The target was the chemotaxis phosphatase CheX-like domain-containing protein from an unclassified Campylobacter.

Target sequence: MFRAVEDSIKHFFEEILKGKLTQREHIEGELYGAAIMLKSEIEGEFNFYLFFSKEVFEHFRLVFLQNVTFHEGDFCDLAKECANEIIGYAKMKLNEKGGDYVLGIPEYLGRVDFENFKLDRALTFDLNGALLRVGYKKI

Starting minibinder sequence: DKKLNFKFKLDKKNKTVEVTASSDSPKYNDTLLSFYELIVLLILRELKENAPKTQTKEEVREELEDFFDKLDADVSDDVIDELIDWIYSN

A model of the two together, with the target as the first chain:
């Protein structure tokens, strides 16, 4: 299950957004969060959490237009769409292999401190110098 | 081929734009199309707010052309003309 999410993160940021993604251990700075649930009657329920530095959103801008700045008011929609795409693609791949996963509705968490979240599993990535973390807590 | 297509509904009076993305390629599912719709919308809004104060129409045209090229989007010169007219409208 989490391997499919890792593959989706790489697909989205490397293949779709043409970024360079490397794995890291530590994340710091101000983060903006989204949550989305992935449910299975067989495997259980998983709250996925995605934490983005604002520089990840600025990377979308740098890929597309260098002189445009996204405002903090835009981060809600950006974070939720990323969560929906990343976890939704993973759900699709898991179900192609016989899974019974159902995707929930993304929720914006606003500015978050990652130390307040205890995740069962998580990965941290560097996207061209911008940090993000994705993980889950099983319910 | 692997082209992303956009339709724009421009409203000069209300200063709004609606962005619709589509593609015949299986590479683009509905959630990815929605992501691109959001990105294009946010970029156009930012340009309309700030570009008339800081950039010429030619500078914005070059940026939009580069932007759509990076998306592998087929956007005609006429559509780019309409976007620029909208961005610089009052």
């Amino acid at each position: 299950m989490f391997r499919a999410v890792e593959d989706s993160i790489k697909h989205f940021f490397e293949e779709i957004l043409k970024g360079k993604l490397t794995q890291r251990e530590h994340i710091e700075g101000e983060l903006y969060g989204a949550a989305i649930m992935l449910k299975s009657e067989i495997e259980g329920e998983f709250n996925f959490y995605l934490f983005f530095s604002k520089e990840v959103f600025e990377h979308f801008r740098l890929v597309f237009l260098q002189n445009v700045t996204f405002h903090e008011g835009d981060f809600c929609d950006l974070a939720k769409e990323c969560a929906n795409e990343i976890i939704g693609y993973a759900k699709m791949k898991l179900n192609e292999k016989g899974g019974d996963y159902v995707l929930g509705i993304p929720e914006y968490l606003g500015r978050v401190d990652f130390e307040n979240f205890k995740l069962d599993r998580a990965l941290t990535f560097d996207l061209n110098g911008a940090l993000l973390r994705v993980g889950y807590k099983k319910i | 081929d692997k082209k992303l297509n956009f339709k724009f509904k421009l409203d000069k009076k209300n200063k709004t734009v609606e962005v619709t993305a589509s593609s015949d390629s299986p590479k683009y599912n509905d959630t990815l199309l929605s992501f691109y719709e959001l990105i294009v919308l946010l970029i156009l809004r930012e340009l309309k707010e700030n570009a008339p104060k800081t950039q010429t129409k030619e500078e914005v045209r070059e940026e939009l052309e580069d932007f759509f090229d990076k998306l592998d989007a087929d956007v005609s010169d006429d559509v780019i003309d309409e976007l620029i007219d909208w961005i610089y409208s009052n």

All structures and binding outcomes described here were predicted by computation, not measured.

## Candidate 1: F35E + L42Y

F35E + L42Y, applied to the starting binder, yielded a far looser predicted binder, with no reliable placement on the target. Binder F35 had rested against target F12, L17 and F60, and binder L42 against target F70, D74 and L78. Burying a charge among the first three was probably costly, although the tyrosine may also have contributed. The starting binder remained the parent sequence, the best so far and the basis for the next candidate.

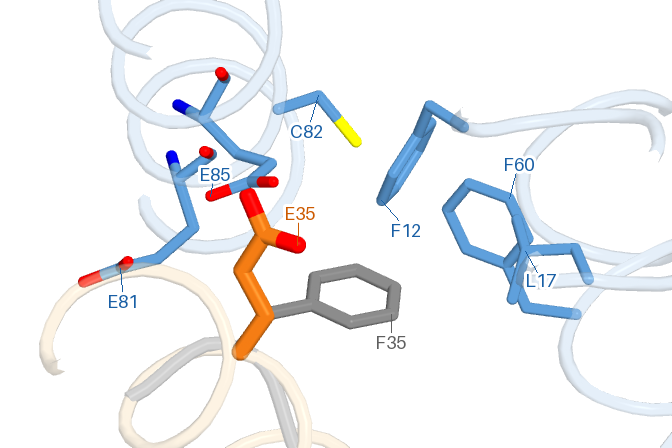
F35E laid onto the parent's pose, with the old side chain gray, the new one orange and target residues, including F12, L17 and F60, blue. Throughout, dashed lines are the polar contacts of just the one model drawn; the discussion ignores those that don't recur across predictions.

## Candidate 2: F35I + E46P

The F35I + E46P change seemed to hurt predicted binding badly, and the modelled complex was uncertain. Binder E46 had touched target V68 and hydrogen-bonded to target H71. Proline could not supply that bond and may have distorted the binder's first helix, while isoleucine probably filled less space than the ring it replaced.

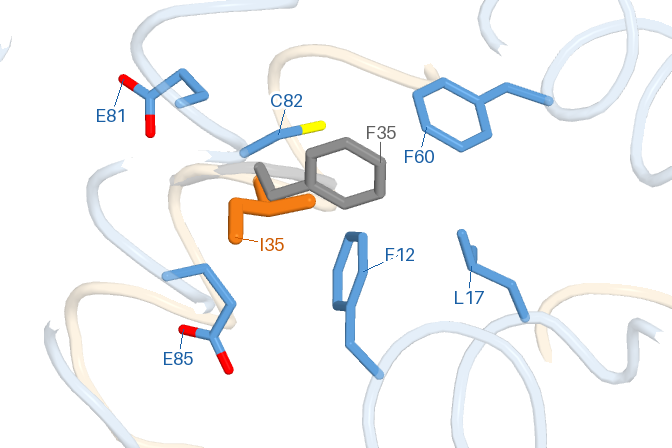
F35I overlaid on the parent's pose, near target F12, L17 and F60.

## Candidate 3: Y36K + L42R

Under Y36K + L42R, predicted affinity fell sharply, and no dependable bound structure emerged. Binder Y36 had leaned on target F64, and binder L42 had reached target F70 and L78. Both replacements put positive charges beside nonpolar groups, a likely penalty that nearby target D74 apparently could not offset.

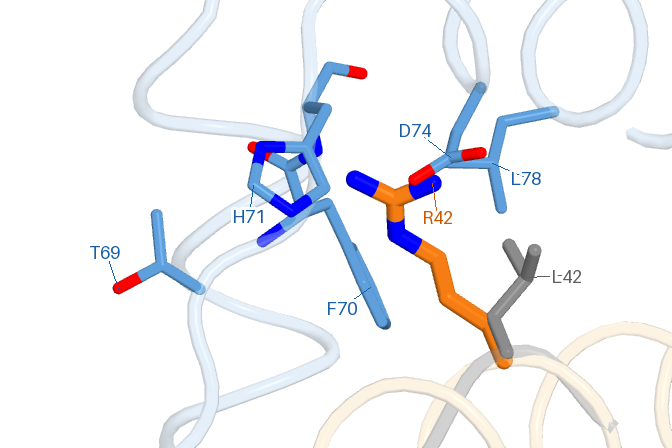
L42R superimposed on the parent's pose, with target F70, H71, D74 and L78.

## Candidate 4: I39A + L42Y

All told, the I39A + L42Y variant was predicted to bind far more weakly, in no well-defined position. Alanine removed most of a binder side chain that had met target F60, F64 and F70, plausibly leaving a cavity. L42Y again came with another replacement, so its own effect stayed unknown.

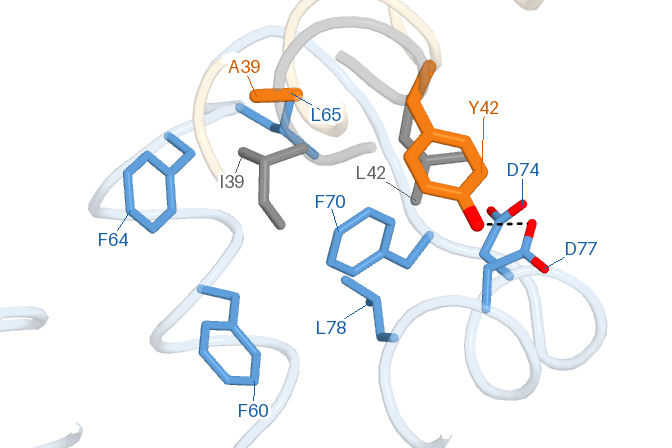
I39A and L42Y among target F60, F64, F70, D74 and L78.

## Candidate 5: I43D + F67H

Applied to the parent sequence, I43D + F67H gave a much looser computed binder that could not be placed with confidence. Binder I43 had lain against target L65 and V68, while F67, on the binder's second helix, had met target F64. Making both more polar probably suited this hydrophobic patch poorly.

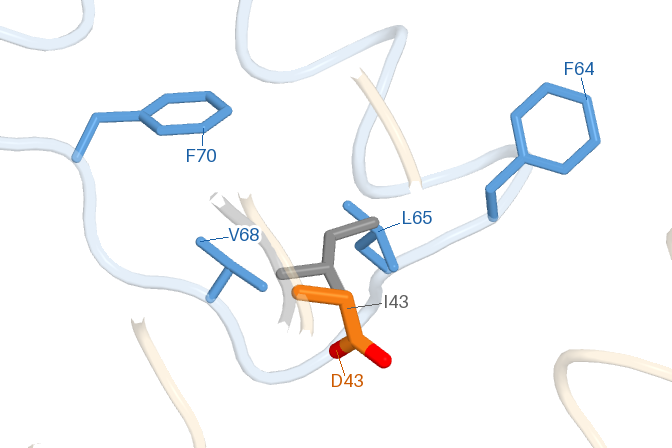
I43D beside target F64, L65, V68 and F70.

## Candidate 6: L32Y + F67Y

The L32Y + F67Y change seemed to do essentially nothing to predicted binding and was not kept. Binder Y32 retained the leucine's contacts with target I16 and E85 and added H11, F12 and Y89. Binder residue 67 traded target F64 for L65 and a hydrogen bond to the target N67 backbone. However, binder I39 and L42 both lost target F70, which may have helped cancel the gains.

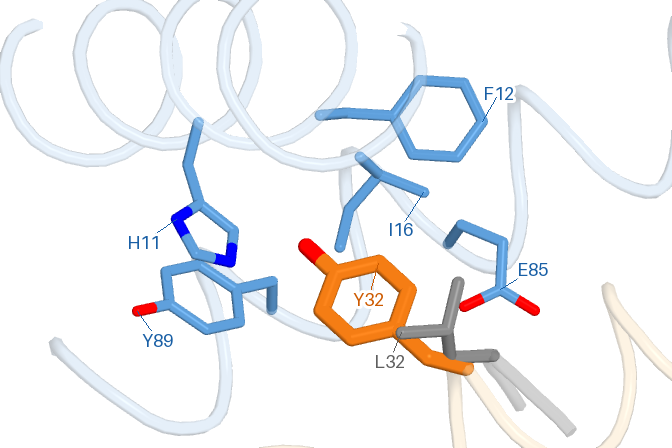
L32Y with target H11, F12, I16, E85 and Y89.

## Candidate 7: I43L

Under I43L, predicted affinity went up, and this variant became the parent sequence. The leucine only grazed target L65 and V68, where isoleucine had sat firmly, so its own contacts did not explain the gain. The first helix may have settled differently: binder S34 gained a hydrogen bond to target E81, and binder F35 and I39 left target F60 while reaching target F64 and L65, respectively.

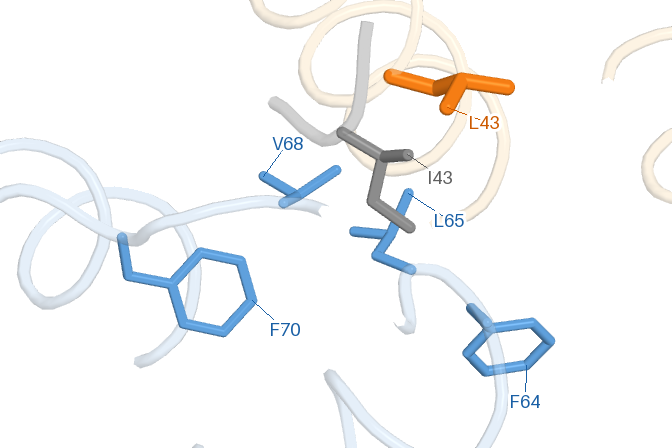
I43L next to target F64, L65, V68 and F70.

## Candidate 8: T31Y + I39L

All told, the T31Y + I39L variant was predicted to bind more strongly, and both replacements were carried forward. Binder T31 had touched target N84 and E85, hydrogen-bonding to the latter. Tyrosine still touched both, extended across target G88, M92 and L103, and hydrogen-bonded to target K91 instead. Glycine's lack of a side chain probably left room for the ring. Binder L39 kept target F64 but lost L65. The contacts suggested a benefit from tyrosine, though neither replacement was tried alone.

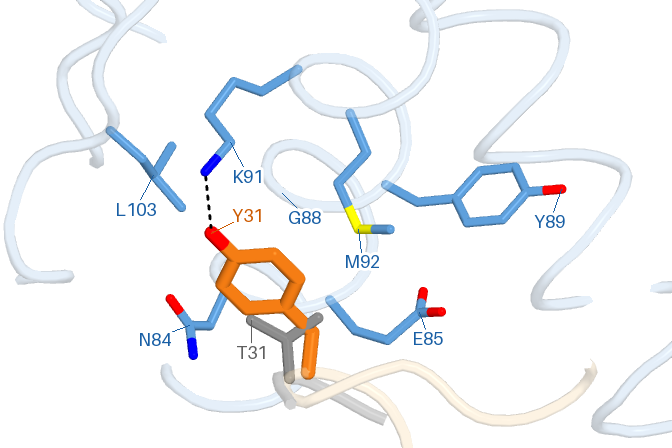
T31Y among target N84, E85, G88, K91, M92 and L103.

## Candidate 9: F35Y + L38Y

F35Y + L38Y, applied to the new parent, yielded a far looser predicted binder. Binder residue 35 still met target F12, and binder residue 38 still met target D77, L78 and E81, so the direct contacts offered little explanation. Farther along the helix, binder L42 lost target D74 and binder E46 lost its hydrogen bond to the target T69 backbone, perhaps because the added bulk disturbed the fit.

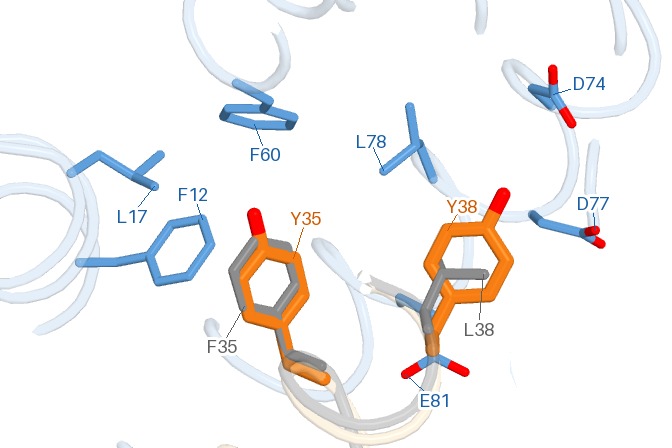
F35Y and L38Y with target F12, D77, L78 and E81.

## Candidate 10: Y36H + E46Q

The Y36H + E46Q change seemed to hurt modelled binding. Binder Y36 had only brushed target I16, and histidine made no lasting contact. Binder Q46 preserved the glutamate's contact with target V68 and its bond to the T69 backbone. The cost may have been indirect, since the salt bridge between binder R45 and target D74 disappeared.

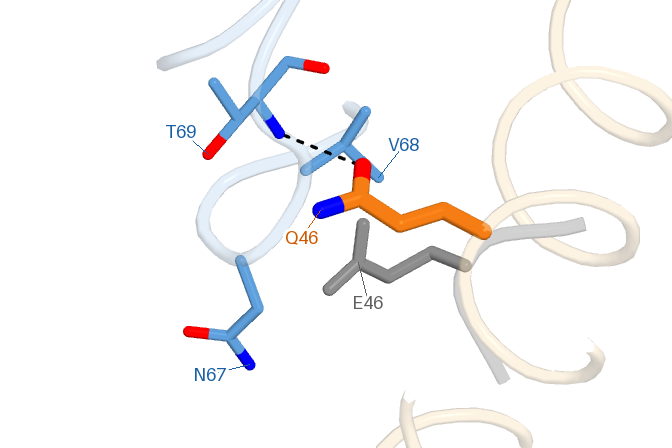
E46Q alongside target N67, V68 and T69.

## Candidate 11: E63N + L71I

Under E63N + L71I, computed affinity held about steady, and the parent sequence was retained. Both positions lay on the binder's second helix. Residue 63 skimmed target N67 before and after, and isoleucine at 71 met target F64 as leucine had, consistent with an even exchange of similar hydrophobic side chains.

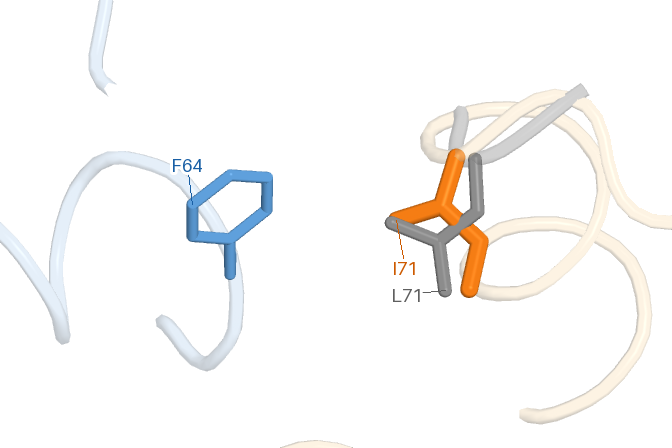
L71I beside target F64.

## Candidate 12: L38K + F67M

Overall, the L38K + F67M variant was expected to bind more weakly. Binder K38 formed a salt bridge with target D77 and stayed against E81, but lost the leucine's contact with target L78. Binder M67 touched target L65, as phenylalanine had. An exposed charge pair may have been a poor trade for nonpolar contact, though methionine could have shared the cost.

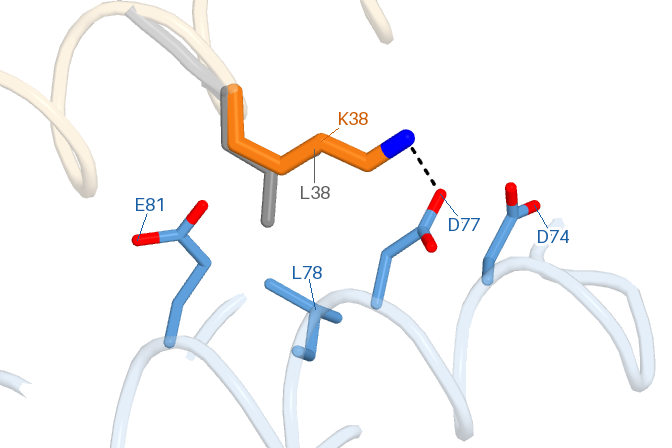
L38K near target D74, D77, L78 and E81.

## Candidate 13: F35N + L39I

Introducing F35N + L39I produced a far looser predicted binder with no trustworthy bound arrangement. Binder F35 had contacted target F12, and binder L39 target F64. Isoleucine had been tolerated at 39 in earlier parents, so the small, polar asparagine was the likelier cause.

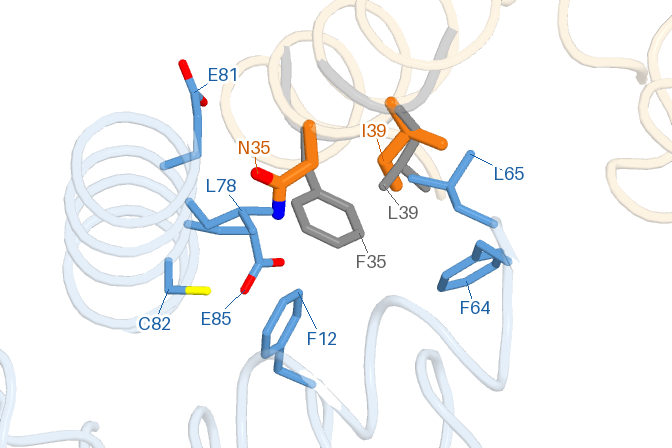
F35N and L39I laid onto the parent's pose, near target F12, F64, L65 and E81.

## Candidate 14: D1S + L43K

The D1S + L43K change seemed to help predicted binding, and both replacements entered the parent sequence. Binder residue 1 had no persistent target contact in either form. Binder K43 lightly touched target L65 and V68, like leucine, and also N67, while binder K70 gained a hydrogen bond to target Q66. Both replacements made the binder's charge more positive, which might have suited the acidic target site, but the contacts did not settle the cause.

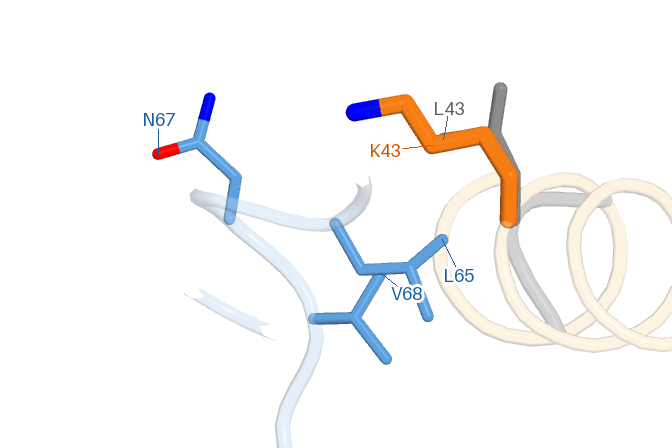
L43K with target L65, N67 and V68.

## Candidate 15: L42F + L71G

Under L42F + L71G, predicted affinity went down. Binder F42 added target F70 and L78 to the leucine's contacts with target L65 and D74. Binder G71, however, gave up target F64, and the bond from binder K70 to target Q66 vanished. Glycine may have loosened the second helix, masking any benefit from the larger ring.

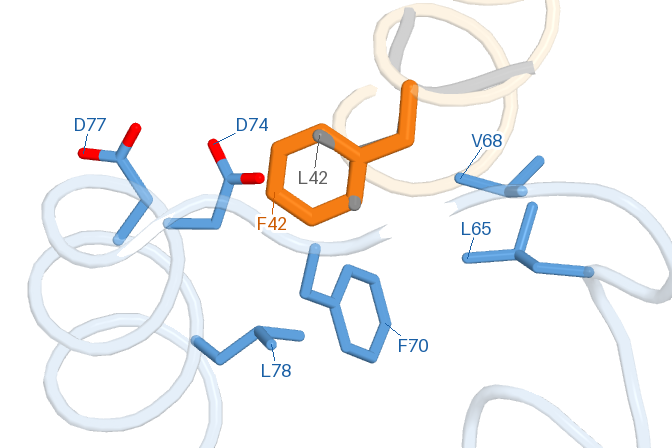
L42F among target L65, F70, D74 and L78.

## Candidate 16: L39Y + E49D

On balance, the L39Y + E49D variant was computed to bind more weakly. Binder Y39 kept target F64 and L65 and also reached F60, hydrogen-bonding to its backbone. Shortening binder E49 removed only a faint contact with target H71. These contacts did not account for the decline, although tyrosine may have crowded the site.

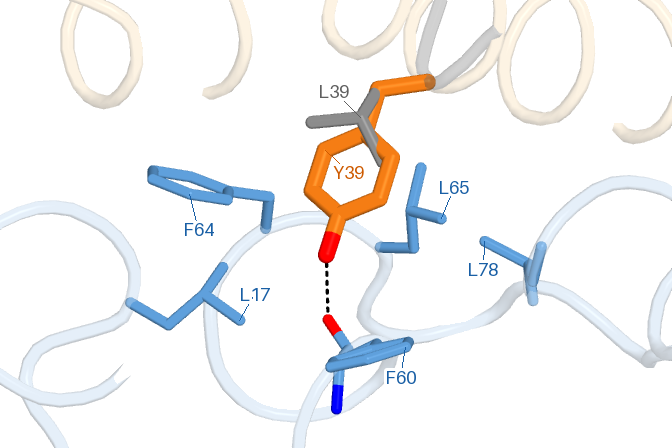
L39Y surrounded by target L17, F60, F64, L65 and L78.

## Candidate 17: L38S

L38S, applied alone, yielded a far looser predicted binder. Binder L38 had spanned target D77, L78 and E81, whereas serine reached only E81, with a hydrogen bond. Binder R45 also lost target H71 and its salt bridge to target D74. Despite the flanking acids, this spot appeared to need nonpolar bulk against target L78, in line with the earlier lysine variant.

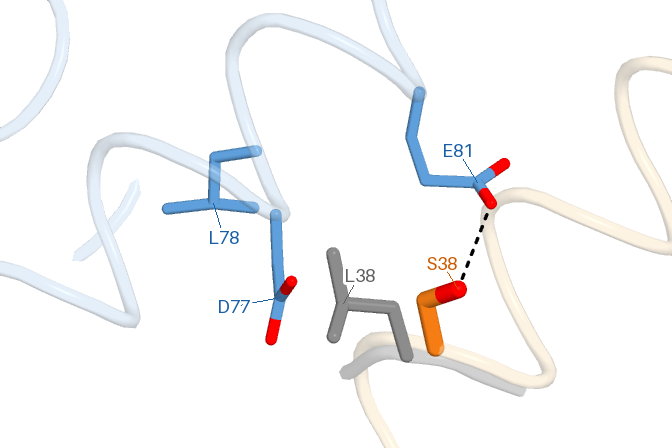
L38S beside target D77, L78 and E81.

## Candidate 18: F35A + R45K

The F35A + R45K change seemed to hurt computed binding severely, leaving the binder's position unresolved. Alanine removed the ring that had met target F12. Lysine kept the charge of binder R45, though perhaps not its fit against target H71 and D74. The missing ring was the stronger suspect, given the other variants at binder position 35.

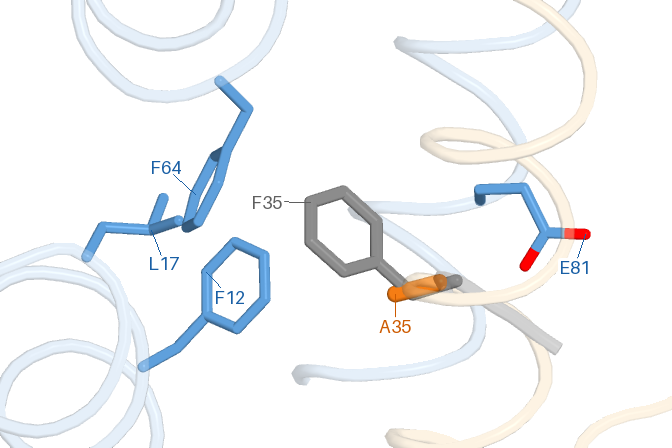
F35A with target F12, L17, F64 and E81.

## Candidate 19: L39Q + E46I

Under L39Q + E46I, predicted affinity dropped steeply, no convincing complex was modelled, and the parent sequence stood. Glutamine put a polar amide where binder L39 had covered target F64 and L65. Isoleucine's side chain could not replace the hydrogen bond from binder E46 to the target T69 backbone. Either mismatch could have contributed.

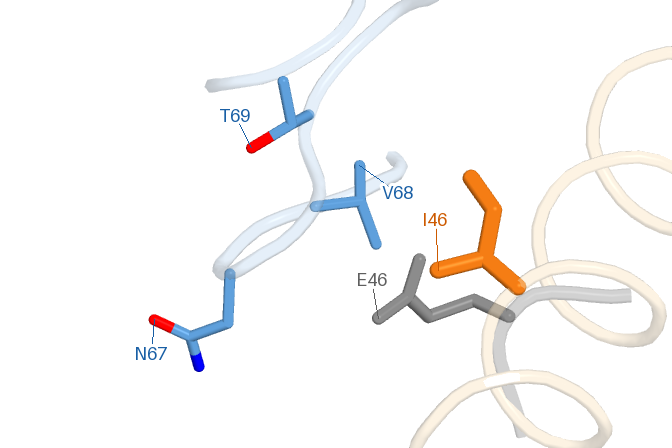
E46I next to target N67, V68 and T69.

## Final design

The best design overall was candidate 14. It carried D1S + T31Y + I39L + I43K relative to the starting binder and was predicted to bind far more strongly.

Final sequence: SKKLNFKFKLDKKNKTVEVTASSDSPKYNDYLLSFYELLVLLKLRELKENAPKTQTKEEVREELEDFFDKLDADVSDDVIDELIDWIYSN

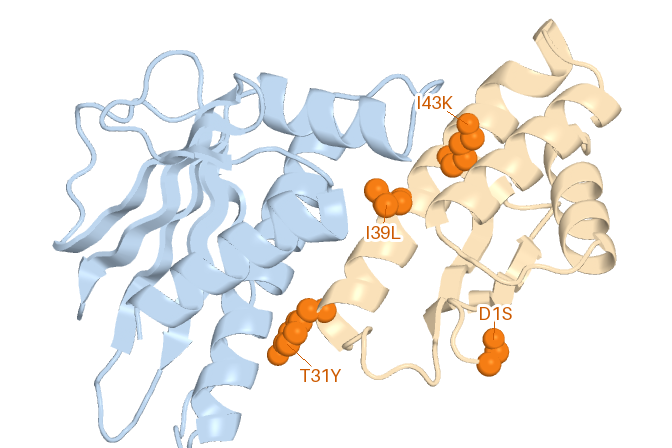
The whole final complex, with the target pale blue, the binder pale orange and side chains that differ from the start as orange spheres.

## What the predictions favored

The predictions favored a hydrophobic stripe along the binder's first helix: F35 against target F12, L38 against target L78, L39 against target F64 and L65, and L42 against target L65 and D74. The evidence was cleanest for binder L38, where serine alone caused a large loss. Every candidate that replaced binder F35 fared far worse, even with tyrosine, though each carried a second replacement. On the second helix, binder F67 and an aliphatic residue at 71, leucine or isoleucine, covered target L65 and F64.

Around that core, the favored design placed a tyrosine at binder position 31, across target G88 and M92. Polar links ran from binder S34, R45, E46 and K70 to target E81, D74, the T69 backbone and Q66, respectively. Binder position 43 did not appear to need close packing, as leucine and then lysine featured in improved designs, whereas aspartate belonged to a much poorer one.

The predictions disfavored candidates with small, charged or polar residues in the stripe, tyrosine included, and those with proline or glycine at helical contact positions. Extra contacts or hydrogen bonds did not reliably improve predicted binding, and the gains came in candidates that kept the core nonpolar and similar in size while changing its edges.